# Antibody variants against a CBS domain-containing protein from Oxalobacteraceae

Target sequence: MNLATDACLAPIASLMQPLASSVTLDQTIQEVEALLAQRHVSAAPVRSTGGSLLGIITSGDLLRFHASGKDAAQVKVWEICHYRPLEVAPDVSIKEVAALMADRGIHHAVVAQDGKVEGIVSSLDFVRLVAKA

Starting Fv, with VH and VL each numbered sequentially: VH: DVQLQESGPSLVKPSQTLSLTCSVTGDSVTDDYWSWIRKFPGNRLEYMGYVVYPSGKFYNPSLKSRISITRDTSKNQYYLDLNSVTTEDTATYYCANENKDYWGQGTLVTVSA VL: DIVLTQSPATLSVTPGNSVSLSCRASQSVYRRLHWYQQKSHESPRLLIKYANQLVSGIPSRFRGRGRGTRFRLSINSVETEDFGMYFCQQNYTQHLTFGGGTKLEIK

This is the structural model for those sequences.
């Protein structure tokens, strides 16, 4: 069976985790850790107060942060997040998004349309797709 | 209604610093990305860089040692400083938020002795 | 750096005829290729985003297509207000780059 031919032609919206919780630039790393743990997710989009998508913060960012030894209650999202995250439209195929993420060496992409974040896709979502095949 | 307006000198001497101001109305410089883009004689466009509040930034690698983009949130302005200019820096300079397709009208800066 | 090569450099057309402008990228930018128009003494204006998405308020005679490294902008039945410069632009990387432009002029 050729997984890339069958399953990967569907829209990324069918694979993504919908309606991602977001964080703001002024939230502390402690608050972000709590959110990611509570929601069982490995990333959150970062939005401005005006609603613009600015960045993404991931569990990998938190790992690097804790290696620094700094206090999570005193450090803000704007200090460690990744700006200008990869965005894809919901109707882009799973195959194309996988190629994008592999080419960029990233584990998360934001799914958005017309400035509205609709979800996040992670490398694990592709693993789950393969497991179902 | 969002408006961007460039201001600064129209003539700069070689080796000096080119300094421009972008004044933003109708949106906040603490919201989204804010960029500088220039258009050379002959219509070639060059992306120079962006800032995002409070300290996110990107500079074009070809300009990295000479460029600084900063902002003043109390004035709702952001700035371009380009050091050690030459006649090859003669261009029309635009401030922009290309994500929202906001552009200033552009300001021509001529670098000549 | 991702180099965008536009052709032709100049395209002369009689109003009412259709044209097609080319943009080639030095590496895949997937669908992250956008088209701008710039008329004399004006700022650039976005026409097409993400290769084929027409921006609100842009006439439907403009159409974008392509993905990867090869992209085209078509103008069906060119009107007199369409003359000017056209640029492709990629935002696949943080170092945004523009094509060299195509001048659309009256024949």
């Amino acid at each position: 069976m050729n997984l890339a031919t069958d399953a990967c032609l569907a829209p990324i919206a069918s694979l993504m985790q919908p309606l991602a919780s977001s964080v703001t630039l002024d939230q502390t790393i402690q608050e972000v850790e709590a959110l990611l743990a509570q929601r069982h997710v490995s990333a959150a989009p970062v939005r401005s107060t005006g609603g613009s998508l600015l960045g993404i913060i991931t569990s990998g960012d938190l790992l690097r942060f804790h290696a620094s030894g700094k206090d999570a209650a005193q450090v803000k999202v704007w200090e460690i997040c990744h700006y200008r995250p990869l965005e894809v439209a919901p109707d882009v195929s799973i195959k194309e998004v996988a190629a994008l993420m592999a080419d960029r060496g990233i584990h998360h992409a934001v799914v958005a349309q017309d400035g509205k974040v609709e979800g996040i896709v992670s490398s694990l979502d592709f693993v789950r797709l393969v497991a179902k095949a | 209604d969002v408006q961007l307006q460039e201001s600064g000198p129209s003539l700069v001497k070689p080796s000096q610093t080119l300094s421009l101001t972008c004044s933003v109305t109708g949106d906040s410089v603490t919201d989204d990305y804010w960029s500088w883009i220039r258009k050379f004689p002959g219509n070639r466009l060059e992306y120079m860089g962006y800032v995002v509040y409070p300290s996110g930034k990107f500079y074009n690698p070809s300009l990295k040692s000479r460029i600084s983009i900063t902002r003043d949130t109390s004035k709702n302005q952001y700035y371009l400083d380009l050091n050690s200019v030459t006649t090859e820096d003669t261009a029309t300079y635009y401030c922009a938020n290309e994500n929202k397709d906001y552009w200033g009208q552009g300001t021509l800066v001529t670098v000549s002795a | 750096d991702i180099v965008l090569t536009q052709s032709p450099a100049t395209l002369s057309v009689t109003p009412g005829n259709s044209v097609s402008l080319s943009c080639r990228a030095s590496q895949s930018v997937y669908r992250r290729l956008h088209w701008y128009q710039q008329k004399s003494h004006e700022s650039p204006r976005l026409l097409i985003k993400y290769a084929n998405q027409l921006v609100s308020g842009i006439p439907s005679r403009f159409r974008g297509r392509g993905r990867g490294t090869r992209f085209r902008l078509s103008i069906n039945s060119v009107e007199t207000e369409d003359f000017g410069m056209y640029f492709c632009q990629q935002n696949y990387t943080q170092h945004l780059t523009f094509g060299g432009g195509t001048k659309l002029e009256i024949k």

Every structure and every statement about binding here comes from computation, not measurement.

## The VH loops and VL position 92

The first variant, VH D32→T, ranks far worse than the starting design. In CDR-H1, D32 rests against target S52, but with threonine the complex can no longer be modelled with confidence. So modest a contact does not explain the size of the loss. The aspartate may help shape the loop in a way that a neutral, β-branched residue cannot.

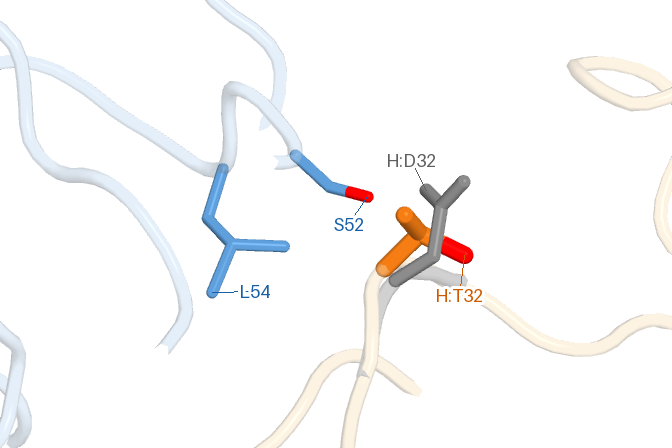
VH D32→T laid onto the earlier design's pose near target S52 and L54, with the old side chain gray, the new one orange and target residues blue. Only one of the repeated predictions is pictured each time, with dashes for its possible hydrogen bonds; the discussion ignores those that don't recur across predictions.

With VH V52→M in CDR-H2, predicted affinity is lower. Valine lies against target L54 and Y83, and the longer methionine keeps both while reaching L25. However, VH D31 trades its hydrogen bonds to target S48 and S52 for one to the T49 backbone, and VH D32 leaves S52. The added reach does not pay, perhaps because a compact side chain fits this hydrophobic patch better than a flexible one.

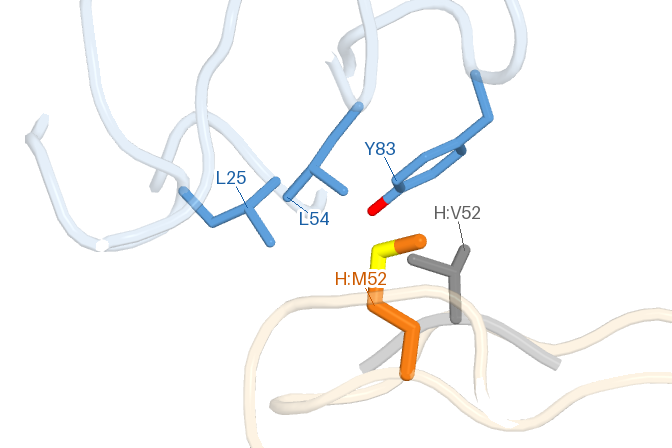
VH V52→M with target L25, L54 and Y83.

Combining VH S55→R in CDR-H2 with VL Y92→F in CDR-L3 gives a variant that ranks far worse. The arginine touches target W78, as the serine does. Phenylalanine retains the tyrosine's contacts with target L100 and R104, including a backbone hydrogen bond to R104, but has no hydroxyl to bond with D103. VL R32 also ends up near target R104, bringing positive charges together. The missing hydrogen bond is a plausible cause, although the effects of the two mutations cannot be separated.

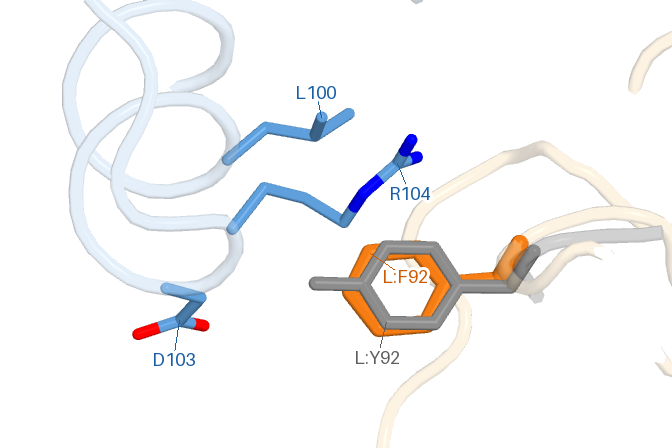
VL Y92→F with target L100, D103 and R104.

For VH D31→W in CDR-H1, predicted affinity is much lower. The aspartate hydrogen-bonds to target S48 and S52, whereas the tryptophan variant has no reliable placement on the target. A bulky indole probably suits this small, polar loop poorly, and it cannot accept hydrogen bonds as a carboxylate does.

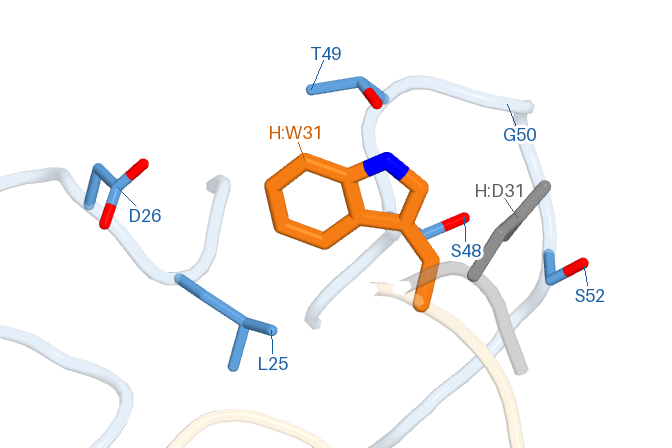
VH D31→W laid onto the earlier design's pose near target S48, T49, G50 and S52.

## The VL loops and the surroundings of target R84

The mutation VL L96→Y in CDR-L3 ranks better and is carried into the parent sequence. Leucine only grazes target R84, while tyrosine lies against it and forms a hydrogen bond. R84 is already met by VH Y33, Y50 and E98, and the new residue appears to enclose it further. Tyrosine is a natural partner for arginine, offering both a flat ring and a polar tip.

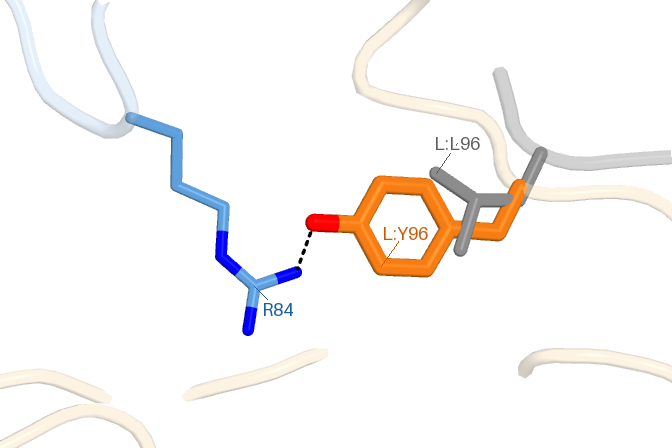
VL L96→Y with target R84.

When VL Y30→P in CDR-L1 is paired with VL Y96→I, the variant ranks far worse than the parent sequence. Y30 covers target A99, L100 and D103 on a helix, and Y96 engages R84. With both rings gone, no dependable complex is predicted. Proline may also distort its loop. Since the starting design manages with an aliphatic residue at VL 96, position 30 is the likelier culprit, but that mutation is not tested alone.

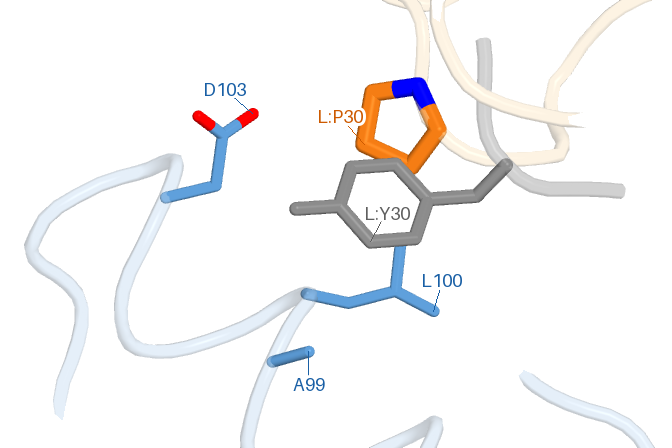
VL Y30→P with target A99, L100 and D103.

Predicted affinity is also much lower for VL Y92→L. The backbone hydrogen bond to target R104 survives, but the side chain loses its packing against L100 and R104 and its hydrogen bond to D103. Hydrophobicity alone seems insufficient here. Both replacements tried at this position lack the hydroxyl, which is consistent with a need for the whole tyrosine.

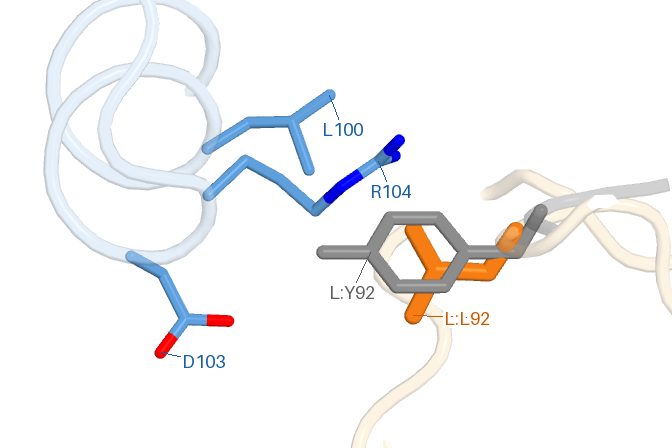
VL Y92→L with target L100, D103 and R104.

The variant carrying VH E98→A in CDR-H3 ranks worse. Glutamate forms a salt bridge with target R84, and alanine makes no lasting contact with the target. VL R32 again comes close to target R104. Removing an acid from this arginine-rich region probably leaves its positive charge less well balanced.

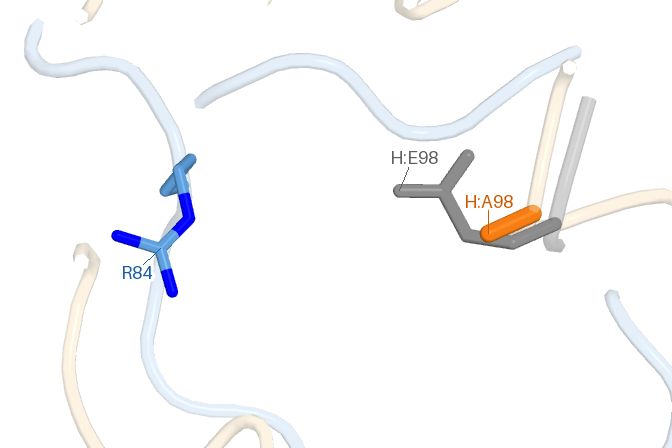
VH E98→A with target R84.

With VL R32→Y in CDR-L1, predicted affinity is higher, and this variant becomes the parent sequence. Tyrosine preserves the arginine's hydrogen bond to the backbone of target E87 and adds packing against L86 and L100. It also removes a positive charge that approaches target R104 in some variants. These changes apparently outweigh the loss, in this model, of the salt bridge from VH E98 to R84 and the contact between VL Y92 and L100.

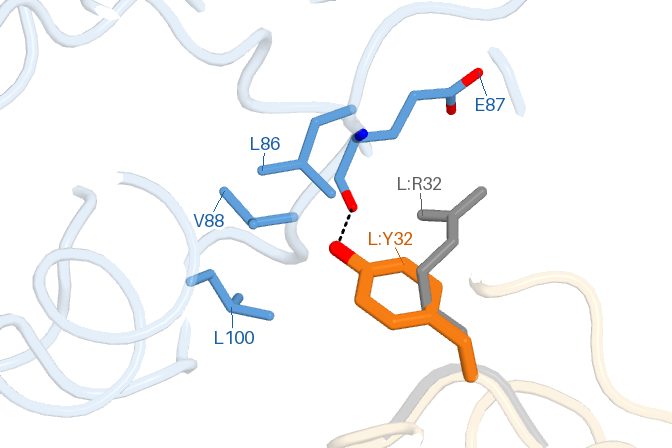
VL R32→Y with target L86, E87, V88 and L100.

At the same position, VL Y32→I ranks far worse. Tyrosine spans target L86, L100 and the E87 backbone, but the isoleucine variant yields no trustworthy binding arrangement. Arginine and tyrosine are both long and can donate a hydrogen bond. Isoleucine is shorter and wholly nonpolar, suggesting that packing helps here only if the side chain can also reach and bond to E87.

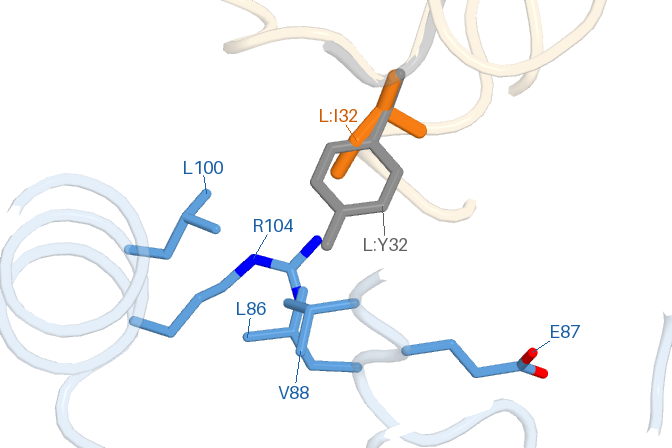
VL Y32→I laid onto the earlier design's pose near target L86, E87, L100 and R104.

## The second CDRs and VH position 33

The mutation VH P54→D in CDR-H2 leaves predicted affinity about the same and is not retained. Proline touches target W78, whereas aspartate finds no consistent partner. Meanwhile, VH D31 shifts its hydrogen bonds from target S48 and S52 to T49. The proline's contact seems dispensable, or else the rearrangement compensates for it.

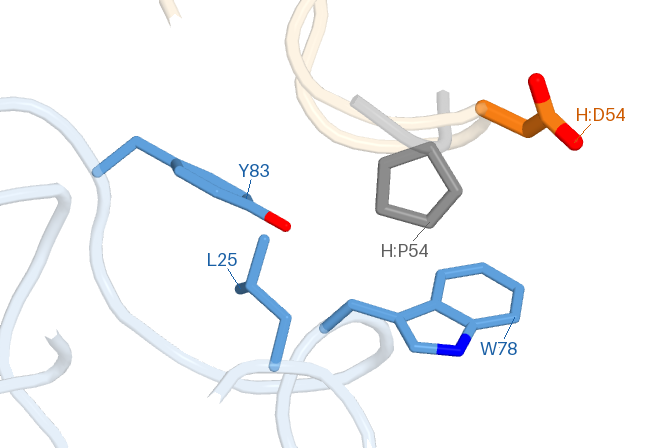
VH P54→D with target L25, W78 and Y83.

Together, VH P54→K and VL Q53→R rank better, and both enter the parent sequence. Lysine maintains the contact with target W78, where its long aliphatic stem can lie along the ring. In CDR-L2, glutamine only brushes target A89, while arginine forms a salt bridge with D91. VH D31 moves toward T49, much as in the preceding variant, so that shift alone is unlikely to explain the gain. The new charge pair is an attractive explanation, but neither mutation is isolated.

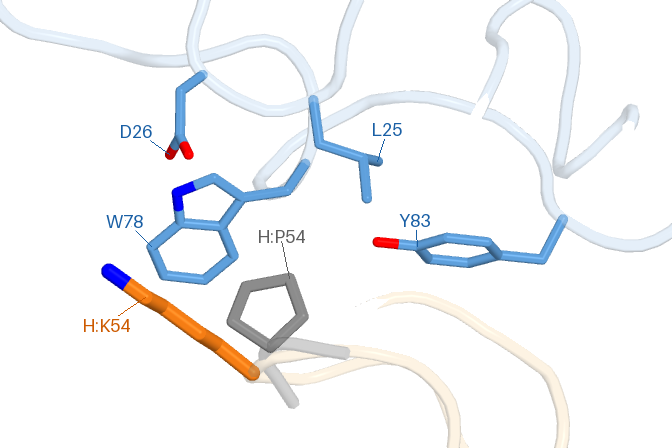
VH P54→K with target L25, D26, W78 and Y83.

For VH Y33→F in CDR-H1, the ranking is essentially unchanged, and the parent sequence keeps its tyrosine. Phenylalanine gives up hydrogen bonds to the backbones of target L54 and R84 but still nestles against L54, Y83 and R84. The ring therefore appears to do most of the work. The hydroxyl's bonds may only repay the cost of removing it from water.

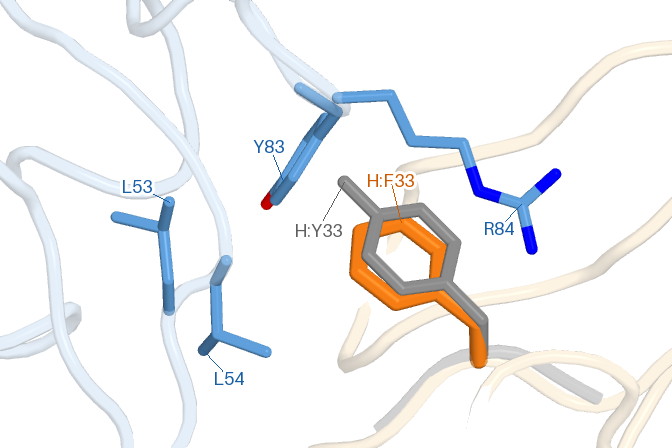
VH Y33→F with target L53, L54, Y83 and R84.

A variant with both VH Y33→F and VH F58→Y also ranks about level with the parent sequence, and neither mutation is kept. Position 33 again keeps its packing and loses its hydrogen bonds. At position 58 in CDR-H2, neither ring engages the target persistently, so the added hydroxyl has no evident role in binding.

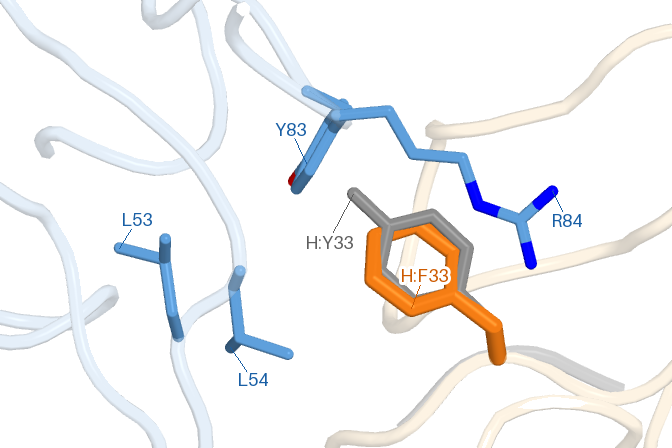
VH Y33→F, from the variant that also carries VH F58→Y, with target L53, L54, Y83 and R84.

## The interface as a whole

The best design carries VH P54→K with VL R32→Y, Q53→R and L96→Y. It ranks far better than the starting design, and its interface is predicted with confidence.

Its sequence is: VH: DVQLQESGPSLVKPSQTLSLTCSVTGDSVTDDYWSWIRKFPGNRLEYMGYVVYKSGKFYNPSLKSRISITRDTSKNQYYLDLNSVTTEDTATYYCANENKDYWGQGTLVTVSA VL: DIVLTQSPATLSVTPGNSVSLSCRASQSVYRYLHWYQQKSHESPRLLIKYANRLVSGIPSRFRGRGRGTRFRLSINSVETEDFGMYFCQQNYTQHYTFGGGTKLEIK

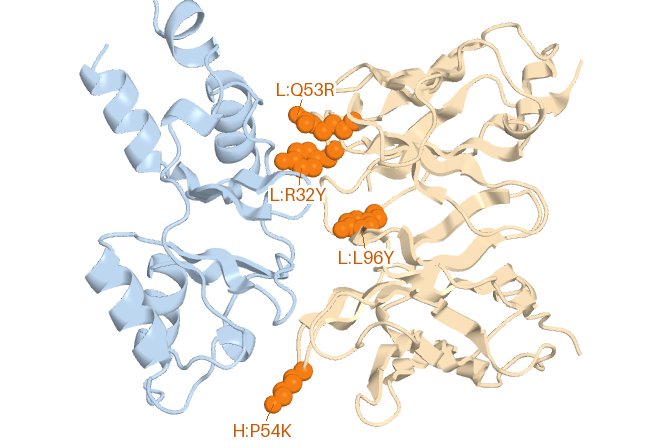
The final complex, with the target pale blue, the binder pale orange and side chains that differ from the start shown as orange spheres.

The predictions favor surrounding target R84 with aromatic rings and an acid. VH Y33, VH Y50 and VL Y96 supply the rings, and the VH E98 salt bridge is present again in the final model. Around target L100, they favor tyrosines at VL 30, 32 and 92, the latter two bonding to the E87 backbone and D103, respectively. Target acids are met by arginines: VL R53 pairs with D91, and the untested VL R31 and R67 pair with E96.

On the VH side, the predictions favor keeping aspartates at 31 and 32 beside the target's S48–S52 loop, and a compact valine at 52 near Y83. VH Y53, also untested, contacts target L25, D26 and W78. There is more freedom at VH 54, and phenylalanine serves about as well as tyrosine at VH 33. The changes to avoid are bulk at VH 31, threonine at VH 32, methionine at VH 52, loss of the acid at VH 98, and aliphatic replacements for the tyrosines facing target L100.